Designing a nanobody against StbC

A phenylalanine sits on a loop of StbC, a fimbrial outer membrane usher protein from Salmonella enterica. Along with a neighboring proline and nearby strands bearing tyrosines and an arginine, it forms the site addressed by this 121-residue nanobody. Every structure and outcome here is computed, not measured.

Target sequence: MVPYAGAIARVNFATISGKAVLISVKMPDGGIPPMGADVFNGEGTNIGMVGQSGQIYARIAHPSGSLLVRWGTGANQRCRVAYQLDLHTKEPFLYLNKICEKE

Starting nanobody: QVQLQESGGGLVQAGGSLRLSCAASGRGFNILAMGWYRQAPGKERELVATIATAFLTEYADSVRGRFTIARDNAKNTVYLQMNSLNPEDTAVYYCNAHAQSRSTGGLYEYWGQGTQVTVSS

Computed backbone of the complex, before any changes:
Amino acid sequence: MVPYAGAIARVNFATISGKAVLISVKMPDGGIPPMGADVFNGEGTNIGMVGQSGQIYARIAHPSGSLLVRWGTGANQRCRVAYQLDLHTKEPFLYLNKICEKE
Amino acid sequence: QVQLQESGGGLVQAGGSLRLSCAASGRGFNILAMGWYRQAPGKERELVATIATAFLTEYADSVRGRFTIARDNAKNTVYLQMNSLNPEDTAVYYCNAHAQSRSTGGLYEYWGQGTQVTVSS
């Protein structure tokens, strides 16, 4: 358990098993999703958020899938990141560059 | 480019403590994660600890509970507090950083030159 202030989403994140992954995202127009945008896995679990430089820090348990990045309810306030991971690597963190595609 | 400068190594008695520091310098990069690896004579370099945020860390099993990694983002500096040291911790400790170029988006890995830690019985 990782106790910290303002931590409810981060406690969920900290207790999920999986490989630590750092994903740098851009949108097709070259911008980045807003800082604080929520990130959900294919099961709908909030596994993280977008940081200051378009970086997603997350633990991911499935070898492939899609992450939903969302910062509002409108269709123009979300995008998706497709990924494929080698979960059996001995590297402590995985580092990816990805495009977050509008749906 | 990113340069890494380690400090804090030295000779210490078994049961003692040391604190390693590593400062990253360079322009035009976002430092994504920093960490420590070690290499004892005749052995492969192995992970000790790495940190992206205060809530995203990894430790080797052999150091868990004894070593603590922390990062000061304002100074681009990573620290390794090493407690309850034993002779098997003797190694050269290397700072490691993963960075993204702001201009190209490229991902790069950087290494320091290493600092010796020697634990005597």

Numbering runs sequentially along each chain, without an antibody scheme. The phenylalanine is target F93, contacted by the binder's CDR1 and CDR2 loops, while CDR3 lies along target Y95 to N97. Substitutions are always in the binder, each set made on the best version so far, the working design.

The first design combines L32Y in CDR1 with L56G in CDR2. L32 touches target Q55 and Y95, and L56 touches target A20, Y57, R59 and F93. Is this a downgrade?

Result: Yes, a large predicted one. No reliable pose emerges, perhaps because glycine removes a central hydrophobic side chain.

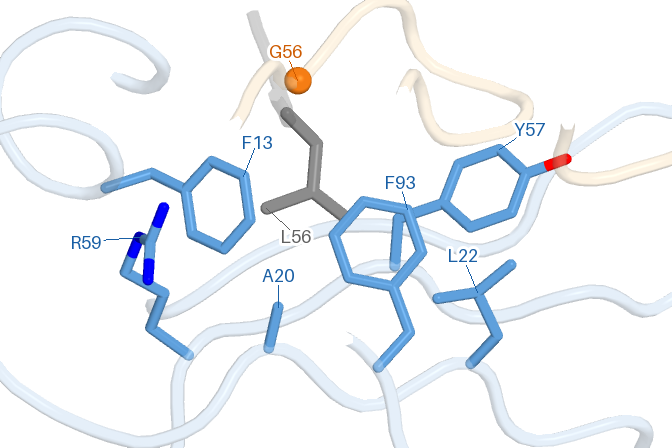
L56G overlaid on the earlier pose near target A20, Y57 and F93, with the old side chain gray, the new orange and the target blue. These views use one predicted model apiece and draw its polar contacts as dashes; the text counts only contacts that most of the models share.

T50 rests against target P92 and F93, and T53 against target Y57. Do T50P and T53N make a better or worse binder?

Result: A far worse one, as modelled. Its placement is uncertain; proline may distort the start of CDR2.

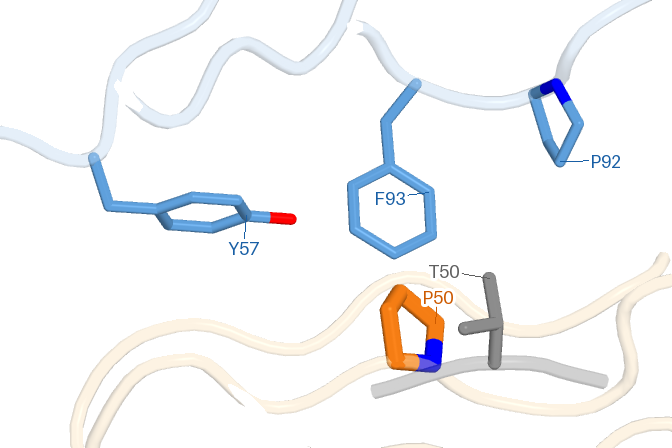
T50P beside target Y57, P92 and F93.

L56V shortens the leucine against target Y57 and F93, and T57P alters a residue whose backbone hydrogen-bonds to target R59. How does this design fare?

Result: Much worse in prediction, with no dependable pose. Lost reach or a constrained backbone could be responsible.

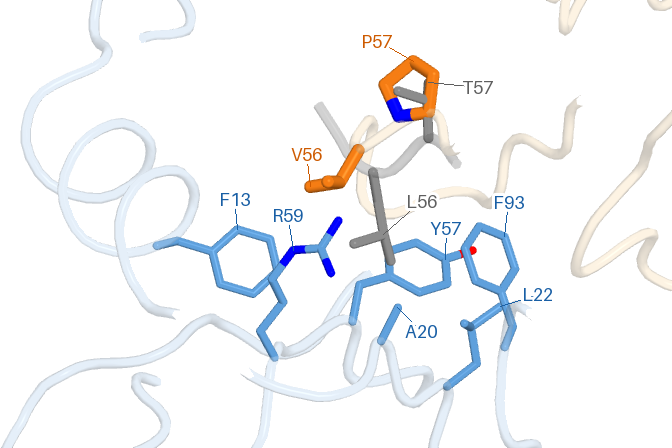
L56V and T57P on the earlier pose, near target Y57, R59 and F93.

A54P in CDR2 and E109Q in CDR3 change residues without steady target contacts. Is binding expected to tighten or weaken?

Result: It is predicted to tighten, and both substitutions enter the working design. Neither new residue steadily touches StbC, so contacts do not explain the gain.

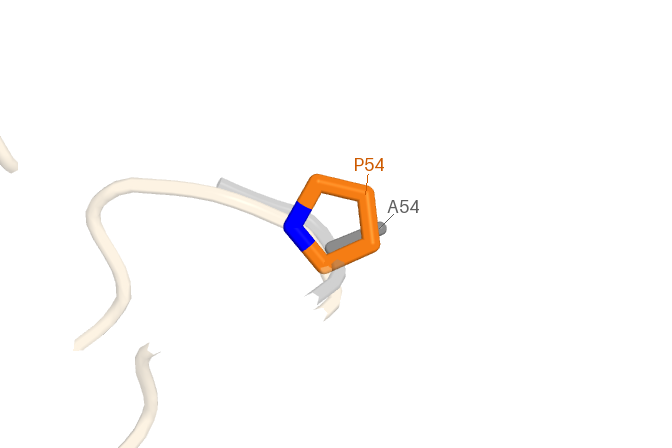
A54P, with no target residue close enough to draw.

L32W replaces the leucine on target Q55 and Y95, and L107F the one on target Y95 and N97. Is this a step backward?

Result: No, a predicted upgrade, and both are kept. W32 covers target L22, I23, S24, Q55 and Y57, and F107 adds target S24, though binder A52 leaves target L22. Broader packing by either ring may account for the improvement.

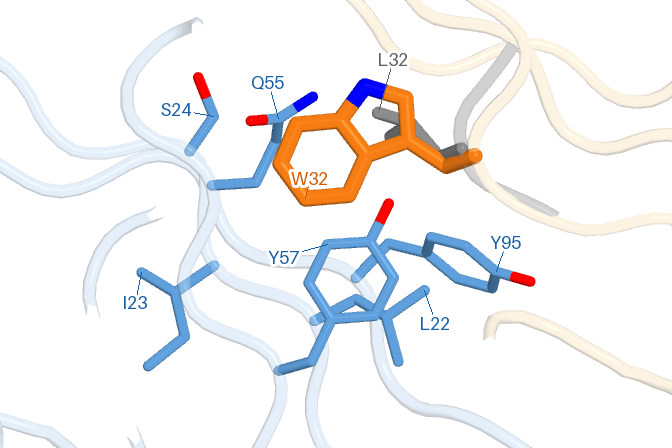
L32W among target L22, S24, Q55 and Y57.

L56 now contacts target A20, L22, Y57, R59 and F93, while G106 grazes target N97. Do L56Q and G106Q help or hurt?

Result: They hurt badly in the model, leaving the pose unresolved. A polar amide probably suits this largely hydrophobic patch poorly.

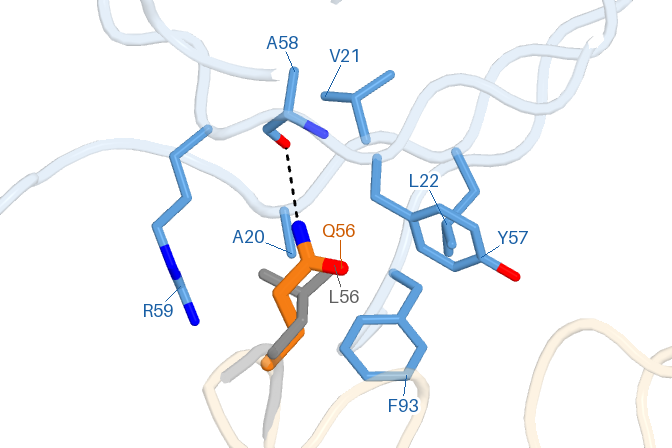
L56Q near target A20, L22, Y57 and F93.

T53S trims a residue touching target Y57, and H98Y replaces a histidine that packs against and hydrogen-bonds to target Y95. How does the pair compare?

Result: It is predicted to fare far worse. S53 keeps its contact, and Y98 stays on target Y95 but bonds to target E91 instead. The changed partner or the missing threonine methyl may matter.

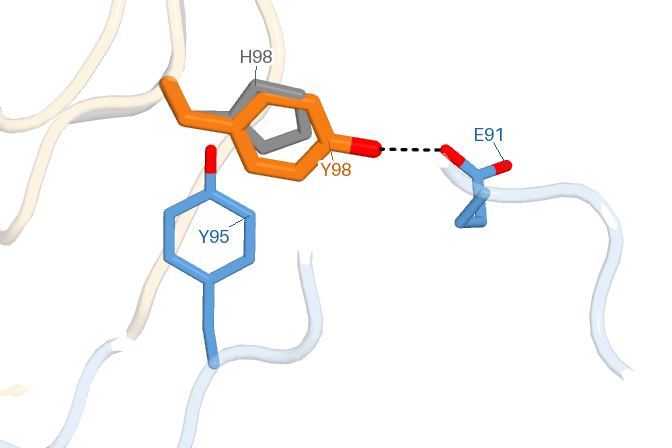
H98Y with target E91 and Y95.

W32 spreads across target L22 to S24, Q55 and Y57, and A33 sits against target F93 and Y95. After W32M and A33E, is binding stronger or weaker?

Result: Much weaker, the prediction suggests, without a trustworthy pose. Glutamate may force charge and bulk against the aromatic rings.

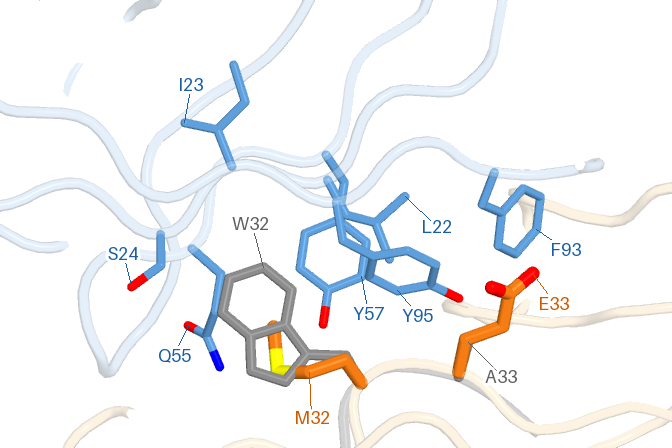
W32M and A33E on the earlier pose, near target L22, F93 and Y95.

W32L shrinks that same tryptophan, E58Y replaces the salt-bridge partner of target R59, and F107R replaces the ring on target S24, Y95 and N97. Should this count as a downgrade?

Result: Yes, a steep computed one. L32 returns to target Q55 and Y95, R107 hydrogen-bonds to target Y95 and N97, and Y58 touches only target P92. The salt bridge disappears, as do the hydrogen bonds from binder T57 and H98. Releasing target R59 is a plausible cause.

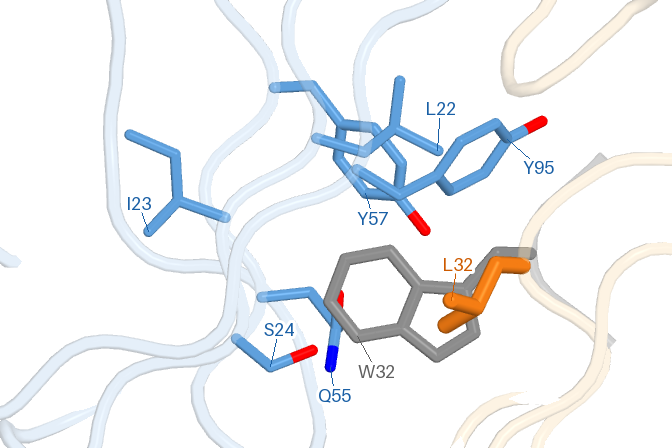
W32L beside target L22, Q55, Y57 and Y95.

Besides pairing with target R59, E58 lies against target P92 and F93. Is the binder better or worse with E58F plus F107L, which restores leucine beside target Y95 and N97?

Result: Far worse by prediction, and it cannot be placed reliably. Leucine served at 107 earlier, so suspicion falls on the lost charge.

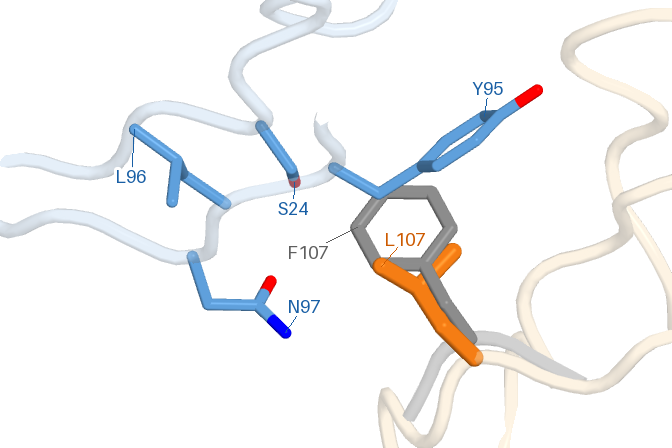
F107L on the earlier pose, with target S24, Y95 and N97.

A33R enlarges the alanine on target F93 and Y95, and L56I reshapes the leucine against target A20, L22 and Y57. How do they fare?

Result: Much worse as computed, with no settled pose. Arginine may crowd the rings, or isoleucine's branching may fit poorly.

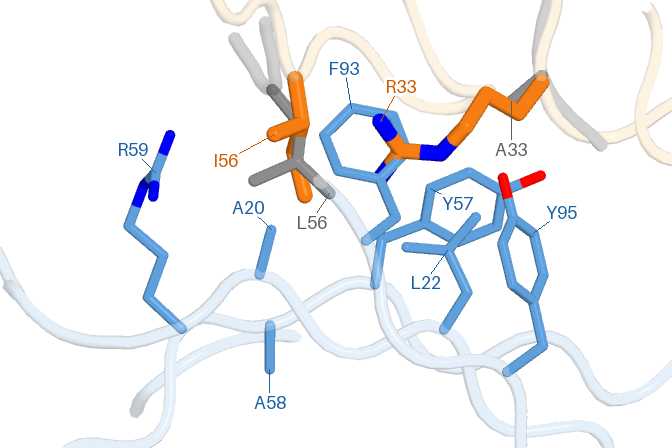
L56I and A33R on the earlier pose, near target Y57, F93 and Y95.

W32L removes the ring spanning target L22 to S24, L56F replaces the leucine by target Y57, R59 and F93, and G106D changes the glycine skimming target N97. Does the grip tighten or loosen?

Result: It is predicted to tighten, and all three join the working design. F56 contacts target F13, A20, V21, L22, Y57, A58 and F93. L32 touches only target Y95, D106 has no steady partner, and F107 leaves target S24. Fuller hydrophobic packing at 56 is the likeliest explanation, though it is not tested alone.

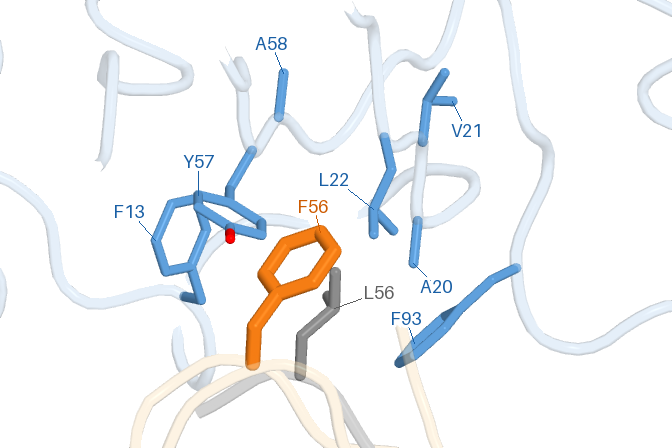
L56F among target F13, A20, V21, L22, Y57 and F93.

A52 touches target Y57 and F93, and the T57 backbone bonds to target R59. Are A52L and T57Q a setback?

Result: Yes, a predicted downgrade. L52 reaches target L22, but F56 loses target V21 and L22, and Q57 lacks the backbone bond. Leucine may compete with F56 for room.

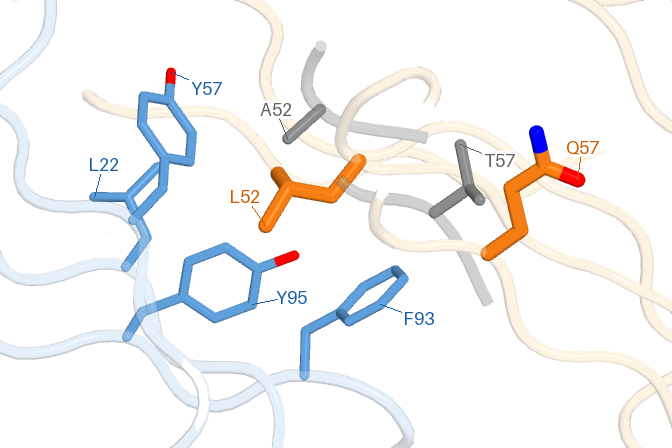
A52L and T57Q with target L22, Y57 and F93.

T50W puts a ring where threonine meets target P92 and F93, and T57D adds charge to the residue bonded to target R59. Is this a better or worse binder?

Result: A much worse one in prediction. D57 keeps the backbone bond, and W50 touches target A20 and F93. Framework residue L47 loses target P92, and F56 loses target V21 and F93, suggesting that tryptophan displaces its neighbors.

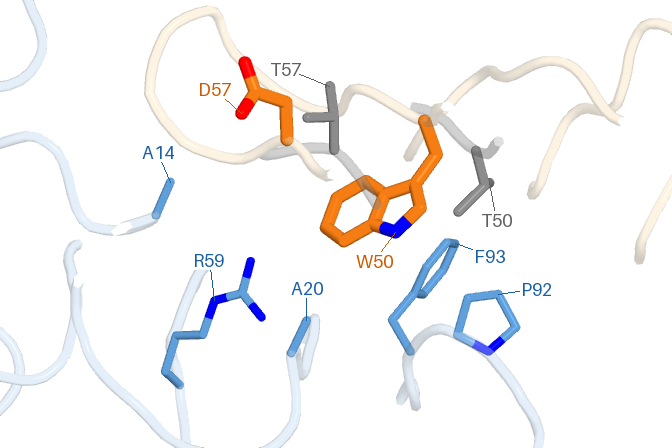
T50W and T57D near target A20, R59, P92 and F93.

T50M and A52Y alter residues touching target F93, while Q100N shortens a glutamine hydrogen-bonded to target S24 and N97. How does this combination do?

Result: Far worse, as modelled. The pose shifts: Y52 holds target Y57 and F93, but M50 has no steady contact and N100 bonds only to target S24. Extra bulk in CDR2 may push the binder out of position.

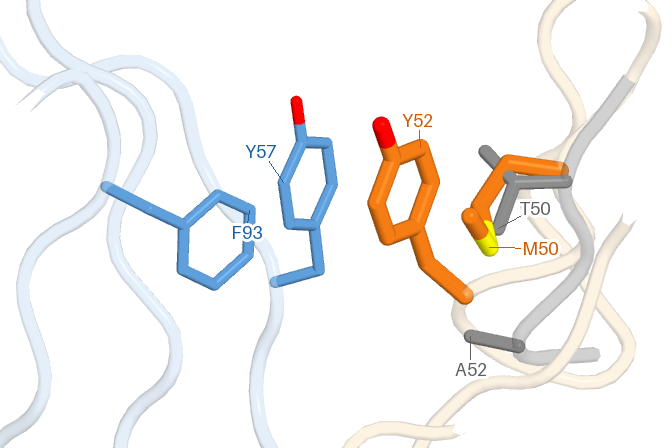
A52Y and T50M near target Y57 and F93, with the old binder laid onto the new pose.

L32 leans on target Y95, and T53 on target Y57. Do L32N and T53L raise or lower affinity?

Result: Predicted affinity falls. Both contacts persist and F56 slips off target V21, but these changes offer no clear explanation.

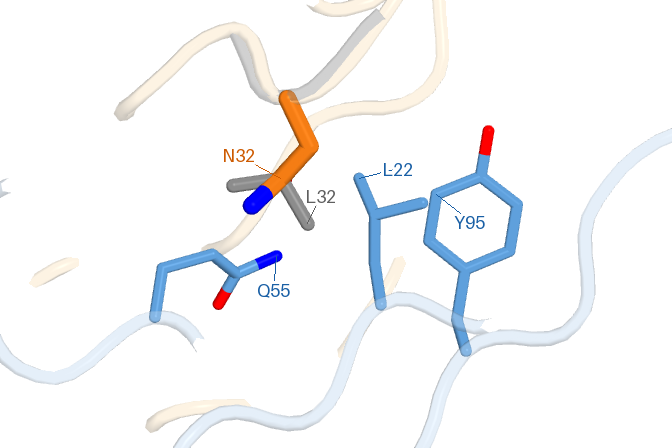
L32N beside target L22, Q55 and Y95.

L32P replaces the leucine on target Y95, F56S the ring in the hydrophobic patch, and G105R a glycine whose backbone bonds to target N97. Is the design downgraded?

Result: Yes, severely in prediction. The binder adopts a different pose, with P32 on target L22 and Q55, S56 without steady contacts, and R105 near the like-charged target K26. Losing the ring probably removes an anchor.

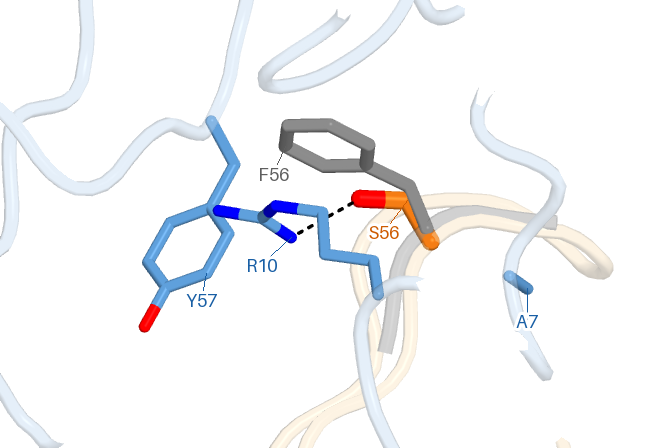
F56S with target A7, R10 and Y57, the old binder laid onto the new pose.

T50 contacts target P92 and F93, whereas F55 only brushes target F13. Do T50I and F55L improve or worsen the binder?

Result: They worsen it greatly in the model. I50 keeps threonine's partners and L55 grazes target R59, but A52 loses target Y57 and F56 loses target F13 and V21. Even modest changes seem able to unsettle CDR2.

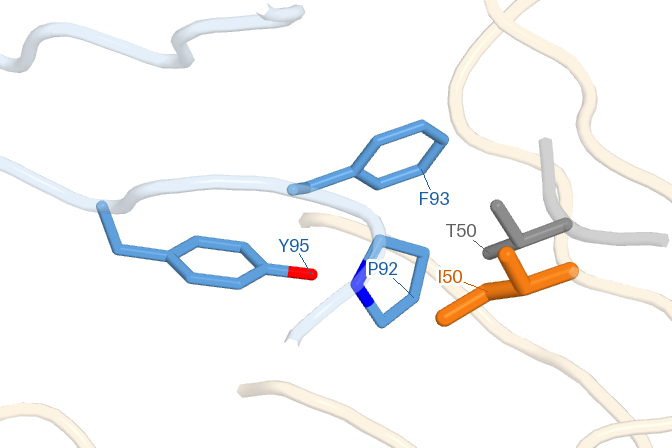
T50I against target P92, F93 and Y95.

The G105 backbone bonds to target N97, and F107 lies along target Y95, L96 and N97. How do G105Y and F107R fare?

Result: About equally in prediction, so the working design stays. Y105 keeps the bond and touches target K26. R107 packs against target Y95 and L96 and hydrogen-bonds to target N97 and the Y95 backbone, perhaps compensating for the lost ring.

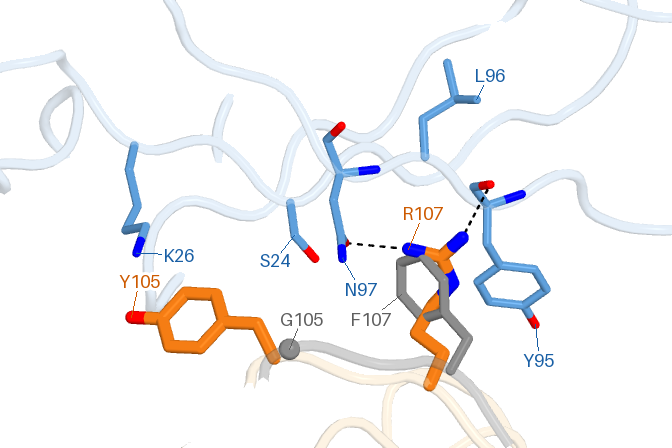
F107R and G105Y with target K26, Y95, L96 and N97.

The best design overall carries A54P, L56F, G106D, L107F and E109Q, with position 32 back at leucine. It is predicted to be far better than the start, with a confidently modelled interface.

Final sequence: QVQLQESGGGLVQAGGSLRLSCAASGRGFNILAMGWYRQAPGKERELVATIATPFFTEYADSVRGRFTIARDNAKNTVYLQMNSLNPEDTAVYYCNAHAQSRSTGDFYQYWGQGTQVTVSS

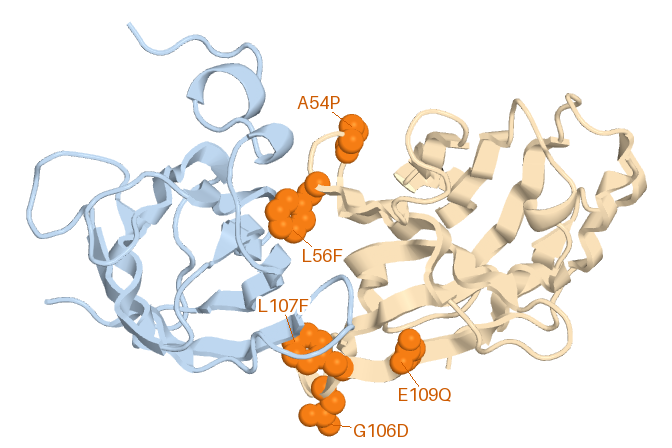
The final complex, target pale blue and binder pale orange, with side chains that differ from the start as orange spheres.

The predictions favor phenylalanine at binder position 56, filling the patch around target F13, L22, Y57 and F93. Around it they favor compact residues, namely A33, T50, A52 and T53, with E58 and the T57 backbone holding target R59. In CDR3, the preferred designs keep H98 on target Y95 and Q100 bonded to target S24 and N97. Position 32 accommodates leucine or tryptophan, and 107 takes phenylalanine or, alongside Y105, arginine.

Because substitutions always come in groups, individual blame is inferred. Still, the predictions argue against small, polar or beta-branched residues at 56, charge at 33, extra bulk at 50 and 52, proline at 50 or 57, and giving up the acid at 58.